# Sequence changes in a minibinder against lipoprotein LpqN

The binder covered a strand-built face of the Burkholderiales lipoprotein LpqN, together with the loops and helical residues around it. This surface mixes hydrophobic side chains with threonines and charged groups. All structures and outcomes were computed, not measured, with each effect inferred from a predicted interface.

Target sequence: MFRTALASMAFALCLPVLAEELRVPLPGRDDLVIDLPAPWRAQVRRPHAELPPSVAISGPDAKALQMLITPIWPVGSAPKAPTADELRALVQAGAARARPKAVESELPLQELGAPGKTGYYFSATDRAPEPDGYKHLTQGVLGMNELRVTFTVLVNGAPQEPTAQALELLRSLRRAPATKAP

Starting binder: SFKPEDAAHNLIEDLEEIIDKGYETGDVKEAKKEFDELEKKVDDKELQDLTRYVKKSVVKKIKKQ

Co-folded model of the target and the binder:
Amino acid sequence: MFRTALASMAFALCLPVLAEELRVPLPGRDDLVIDLPAPWRAQVRRPHAELPPSVAISGPDAKALQMLITPIWPVGSAPKAPTADELRALVQAGAARARPKAVESELPLQELGAPGKTGYYFSATDRAPEPDGYKHLTQGVLGMNELRVTFTVLVNGAPQEPTAQALELLRSLRRAPATKAP
Amino acid sequence: SFKPEDAAHNLIEDLEEIIDKGYETGDVKEAKKEFDELEKKVDDKELQDLTRYVKKSVVKKIKKQ
């Protein structure tokens, strides 16, 4: 009785648990900032210095949910923010590549938007799932500032909730000034 | 099926393959050809610029091997 009452009081006084802030440095520009939900894990990878870094994200069960994000910045002399038409064209190219593997006859683009961001994606279901693969794919591109942020979400099991969580992570992406070492 | 090692966006995945092959083989002529073919497939000016930028950097590094 006494210990149960203390546990109840401790639960009622729970402090907020903050999501982990993950910073992805981008050369000569503000960081990409990812607010990672507590049970998810992330690894920033850059195996090729010539290419942008990528962020590999997994849920508590990596076999149930994995995600890859790649921020692409302009390298030319006159950088421009991506247009909605350019973003749709990129996602249509990805959908065309995925379509032969999908049960769906068409992979229509869906809109992913938030203040300061415009994005498009498609969702596909693998017609021949394998034990080491994922049944559900969501893939797209998000425009934010000068960036084309590509993303892929891989899900096993019921896809609606994990995919919605991944899309909310994308909507919460932001930029912050690079943190300088002291 | 859909797998983590194939999760990168098409362009990034294609660039990684060309880079890995180029460094492994040391074949500058083949690497240039593959980058040029990839650039022709990309219908986005900023991603074409990226492909060209990567080509220049990788070819330079292969020649130093």

The 65-residue binder approached through its N-terminal loop and its first and third helices. Substitutions always refer to the binder.

## Trial 1

Lys3→His + Asp20→Asn + Tyr23→Thr was evaluated for predicted binding, and the call was neutral. In a shifted pose, loop position 3 lost its salt bridges to target Glu130 and Asp132, and position 23, in the first helix, left target Glu50. Asn20 kept the hydrogen bond to target His48. The lost contacts were apparently dispensable or offset elsewhere.

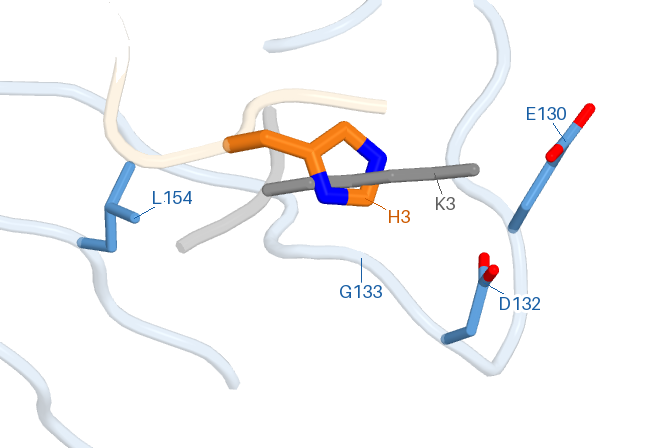
Lys3→His near target Glu130 and Asp132, with the old side chain gray, the new one orange and target residues blue. In every panel, a dashed line is a polar contact in that particular model; the discussion ignores those that don't recur across predictions.

## Trial 2

For the Lys3→Arg + Ile12→Tyr + Leu47→Met variant, predicted binding was far worse. Arg3 and Met47 preserved their predecessors' contacts. Tyr12, in the first helix, gave up target Ile72 and reached Leu51, Ser54 and the Pro52 backbone. Its bulky ring may have fitted poorly, although the contacts did not clearly explain so large a decline.

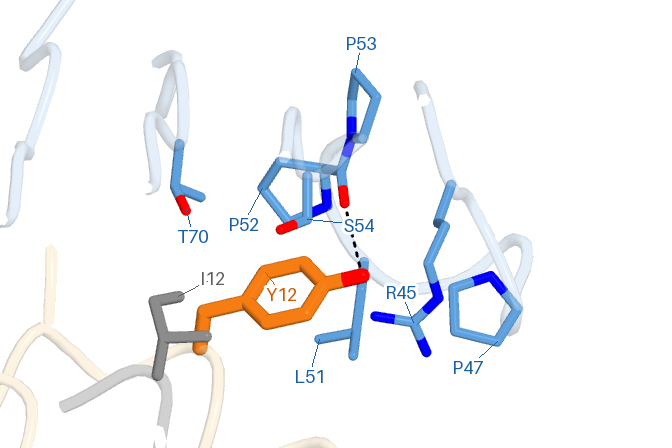
Ile12→Tyr beside target Leu51, Pro52, Ser54 and Thr70.

## Trial 3

In predicted binding, Glu13→Gln + Asp20→Pro was a large step backward from the running best. Uncharged Gln13 still touched target Arg97 but could not form the salt bridge. Pro20 lost the hydrogen bond to target His48, and the pose shifted. Proline, lacking a backbone NH, may also have strained the first helix.

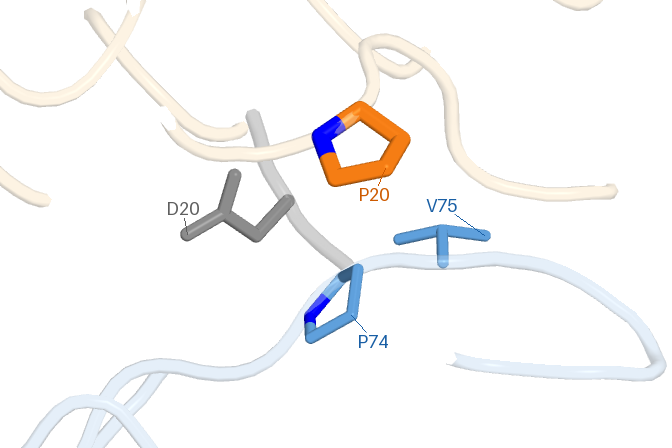
Asp20→Pro near target Pro74 and Val75, with the old binder overlaid on the new pose.

## Trial 4

Phe2→Tyr + Asp20→Ala was assessed, and the prediction was unfavorable. Tyr2 retained most of phenylalanine's site around target Ala124 and Leu137 but lost its packing against Lys101. Ala20 could not hydrogen-bond to target His48, and the pose moved. Either change could have been responsible.

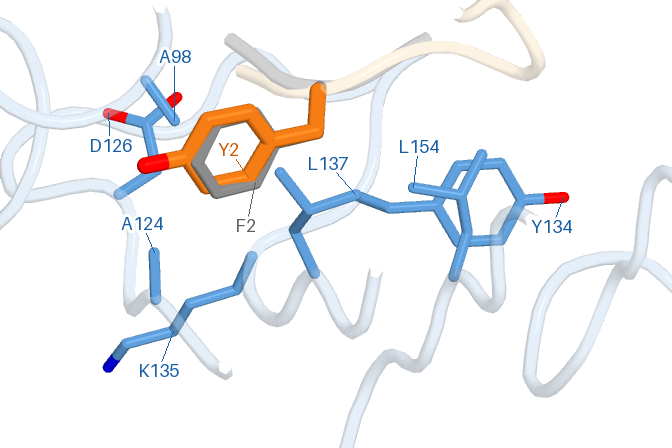
Phe2→Tyr among target Ala124, Asp126, Lys135 and Leu137.

## Trial 5

The Ala7→Met + His9→Gln + Glu16→Asn variant was predicted to bind worse. Ala7, in the first helix, had rested against target Leu68 and Thr152. In the shifted pose, the longer methionine lay by target Leu90 and Val91, suggesting that it outgrew the original site. Gln9 exchanged target Thr150 for Leu68 and Thr70, while Asn16 lost target His48.

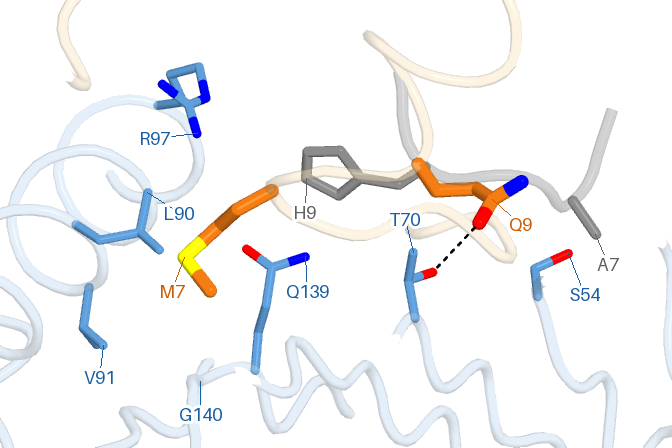
Ala7→Met + His9→Gln near target Thr70, Leu90 and Val91, with the old binder overlaid on the new pose.

## Trial 6

Lys3→Trp + Asp20→Gln + Val58→Glu fell far behind the running best in predicted binding. The binder could not be placed reliably, so its new contacts were unknown. Val58, in the third helix, had lain against target Glu50, making charge repulsion one plausible cause.

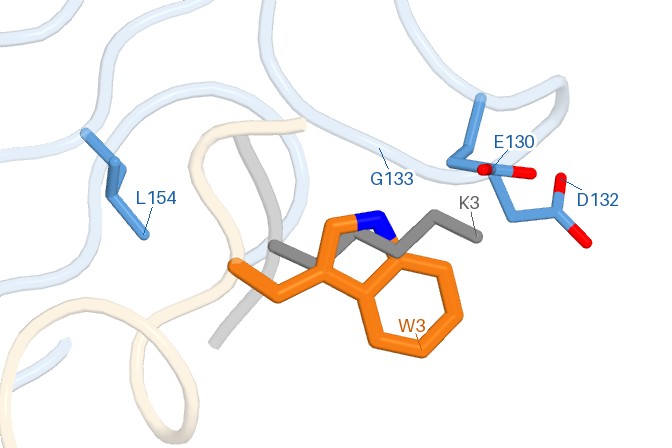
Lys3→Trp with target Glu130, Asp132, Gly133 and Leu154.

## Trial 7

For Phe2→Leu + Asn10→Leu + Glu16→Asp, the computed call was unfavorable. Leu2 stayed near target Ala124 and Leu137 but lost Thr125, Lys135 and the backbone bond to Tyr134. Nonpolar Leu10 gave up the hydrogen bond to target Arg97. The shorter Asp16 only grazed target His48 and Leu51, so reach may have mattered there.

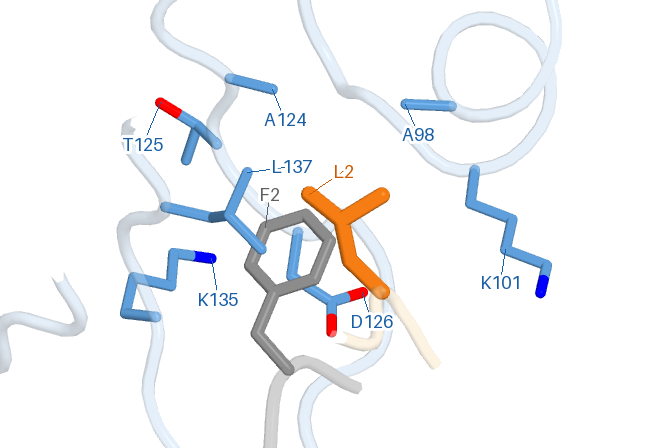
Phe2→Leu among target Lys101, Ala124, Asp126 and Leu137.

## Trial 8

The Phe2→Glu + Leu15→Phe + Tyr23→Asp variant was modelled as binding worse. Glu2 made no stable contact, as might be expected of an acid at a partly hydrophobic site containing target Asp126. Phe15 kept leucine's contact with target Leu51, whereas Asp23 lost target Glu50. The pose also shifted.

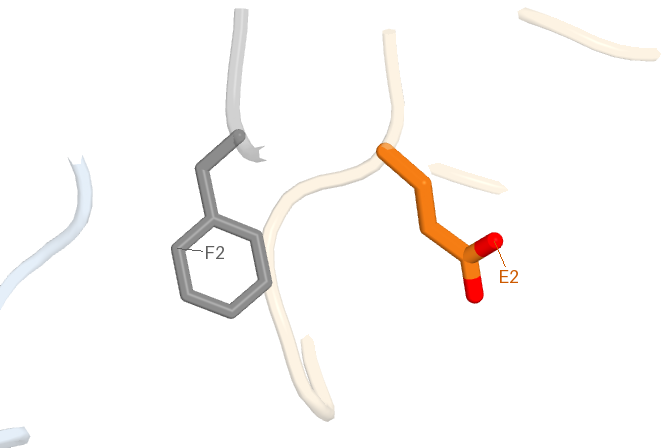
Phe2→Glu, with the old binder overlaid on the new pose and no target residue close enough to draw.

## Trial 9

In predicted binding, Lys3→Glu + Ala7→Met + Asp20→Glu was a step backward. Reversing the charge at position 3 removed the salt bridges to target Glu130 and Asp132, while Glu20 still bonded to target His48. Met7 again left target Leu68 and Thr152 for Leu90 and Val91, consistent with a preference for a small residue.

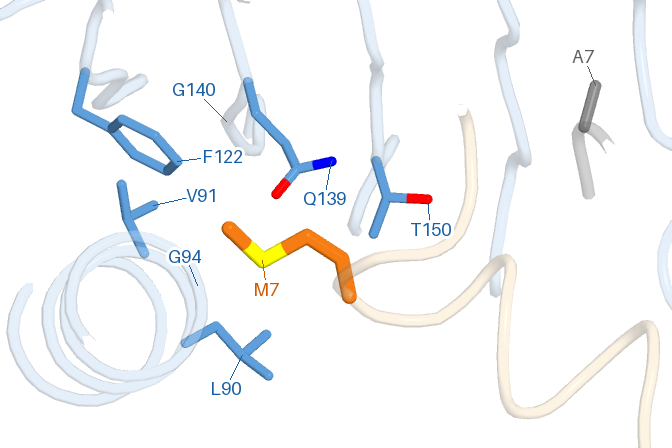
Ala7→Met near target Leu90, Val91 and Gln139, with the old binder overlaid on the new pose.

## Trial 10

Glu13→Asp + Ile19→Asp was evaluated, and the prediction was strongly unfavorable. No dependable binding arrangement emerged. Ile19, in the first helix, had covered target His48 and Leu51, a poor setting for an acid, especially near Glu50. Shortening position 13 may also have disturbed its salt bridge to target Arg97.

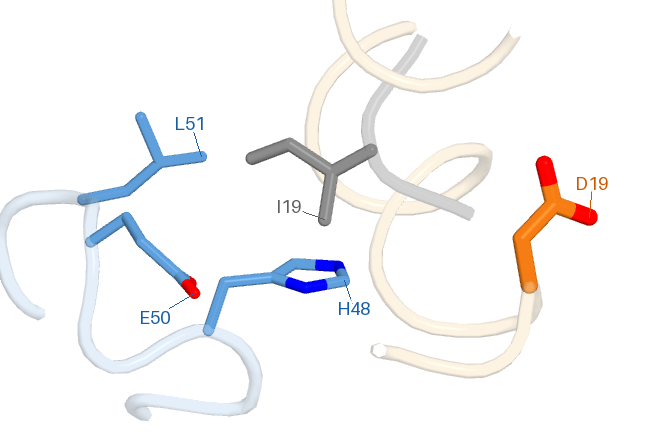
Ile19→Asp near target His48, Glu50 and Leu51, with the variant overlaid on the earlier design's pose.

## Trial 11

The Glu5→Pro + Glu46→Trp variant was predicted to bind better and became the running best. In the third helix, Glu46 had touched target Pro74 and Arg148. Tryptophan added Ile72, Trp73 and Pro82, a hydrophobic patch suited to a broad ring. Pro5 replaced a residue without stable contacts and only brushed the target, but may have stiffened the loop.

As the pose shifted, binder Glu16 gained a salt bridge to target Arg45, while binder Lys3 lost its contacts. Neither substitution was tried alone.

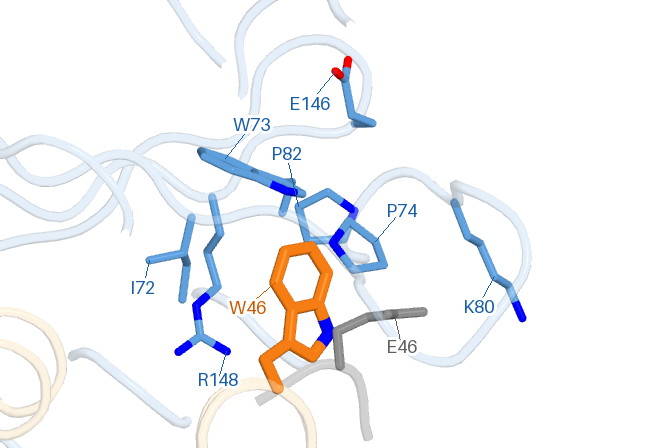
Glu46→Trp among target Ile72, Trp73, Pro74, Pro82 and Arg148.

## Trial 12

In predicted binding, Phe2→Tyr + Lys3→Asp + Pro4→Leu was neither a gain nor a loss relative to the new running best. Tyr2 kept target Asp126 and Leu137 but lost Lys101, Ala124 and Thr125. Positions 3 and 4, by then disengaged, made only glancing contacts after substitution. New contacts elsewhere may have compensated, and the variant was not retained.

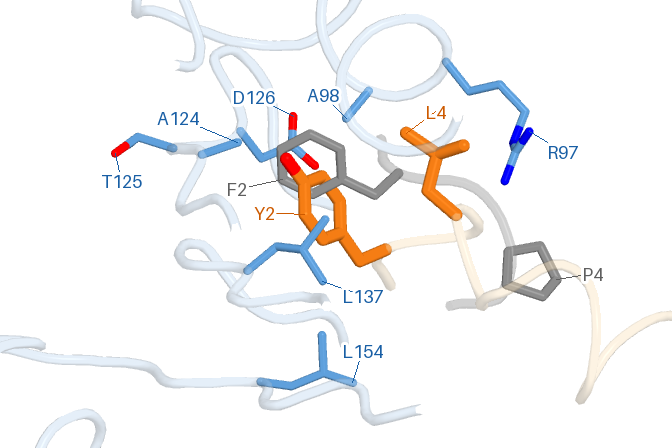
Phe2→Tyr + Pro4→Leu near target Asp126, Leu137 and Leu154.

## Trial 13

Pro4→Leu + Ala8→Ser + His9→Val received a favorable computed call and was carried forward. Leu4 now lay across target Gln66, Met67, Leu68, Thr152 and Leu154, with a backbone hydrogen bond to Thr152. Val9 kept target Leu68 and added Thr70, while Ser8 remained as peripheral as alanine.

Aliphatic side chains plausibly suited this largely nonpolar strand surface. However, Leu4 had not settled there in trial 12, so its fit seemed to depend on neighboring binder residues.

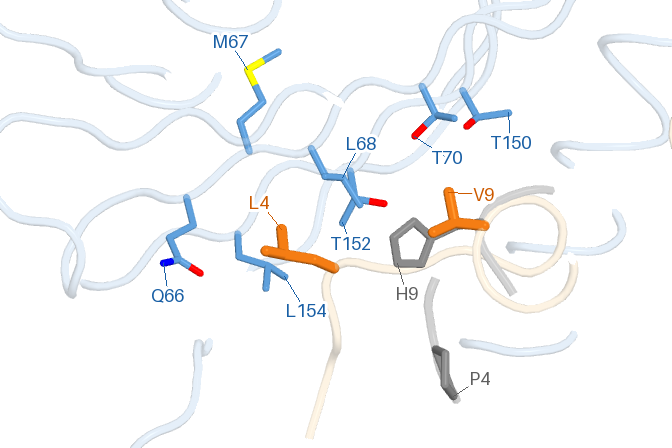
Pro4→Leu + His9→Val near target Leu68, Thr70, Thr152 and Leu154, with the old binder overlaid on the new pose.

## Trial 14

For the Glu16→Gln + Lys61→Met variant, predicted binding was far worse. Gln16 lost the salt bridge to target Arg45 and the contact with His48. Met61, in the third helix, lost the salt bridge to target Glu50. Both replacements kept roughly the same size, pointing to charge as the missing ingredient at one or both positions.

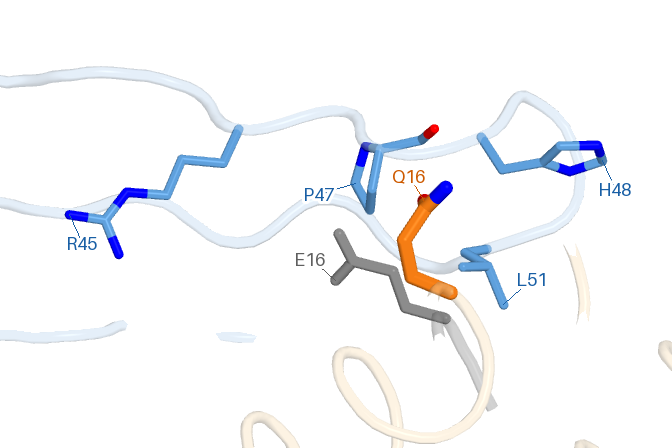
Glu16→Gln beside target Arg45, Pro47, His48 and Leu51.

## Trial 15

In predicted binding, Ser1→Ala + Asp44→Arg was a step backward from the running best. Ala1 lost serine's hydrogen bond to the target Glu130 backbone but gained a backbone bond to target Lys101. Loop residue Arg44 lost aspartate's salt bridge to target Arg148, which would tend to repel it. Binder Leu4 also lost much of its strand packing.

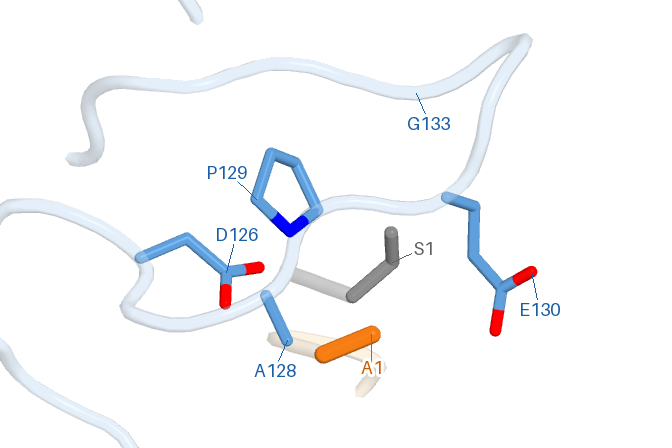
Ser1→Ala near target Asp126, Pro129 and Glu130.

## What the predictions favor

The overall best came from trial 13 and carried Pro4→Leu + Glu5→Pro + Ala8→Ser + His9→Val + Glu46→Trp. Its interface was modelled confidently, and its predicted binding was far better than that of the start.

Final binder: SFKLPDASVNLIEDLEEIIDKGYETGDVKEAKKEFDELEKKVDDKWLQDLTRYVKKSVVKKIKKQ

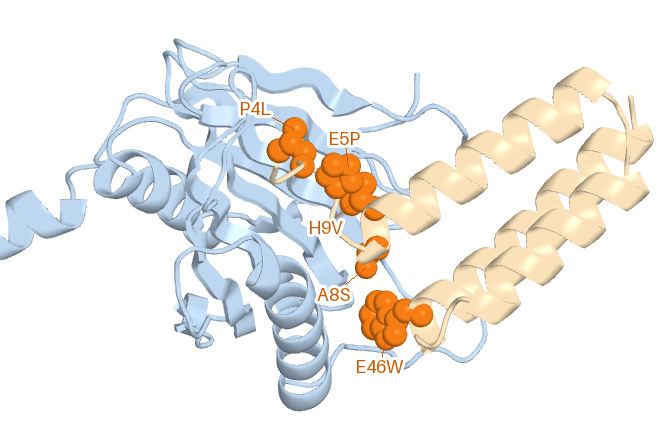
The final complex, with the target pale blue, the binder pale orange and side chains differing from the start as orange spheres.

Because substitutions came in groups, individual preferences remain inferences. The predictions favor hydrophobic coverage: binder Phe2 by target Ala124 and Leu137, Leu4 and Val9 over target Leu68, and Trp46 against target Trp73 and its neighboring prolines. Aliphatic binder residues at 12, 15 and 19 cover target Leu51.

Around this core, the predictions favor acids at binder positions 16 and 44, facing target Arg45 and Arg148, and lysine at 61, facing target Glu50. Binder position 20 offers a hydrogen bond to target His48, whereas position 3 appeared fairly tolerant. The predictions argue against bulky residues at binder positions 7 and 12, acids at 2, 19 and 58, proline at 20, and removing the charges that pair with the target in the final design.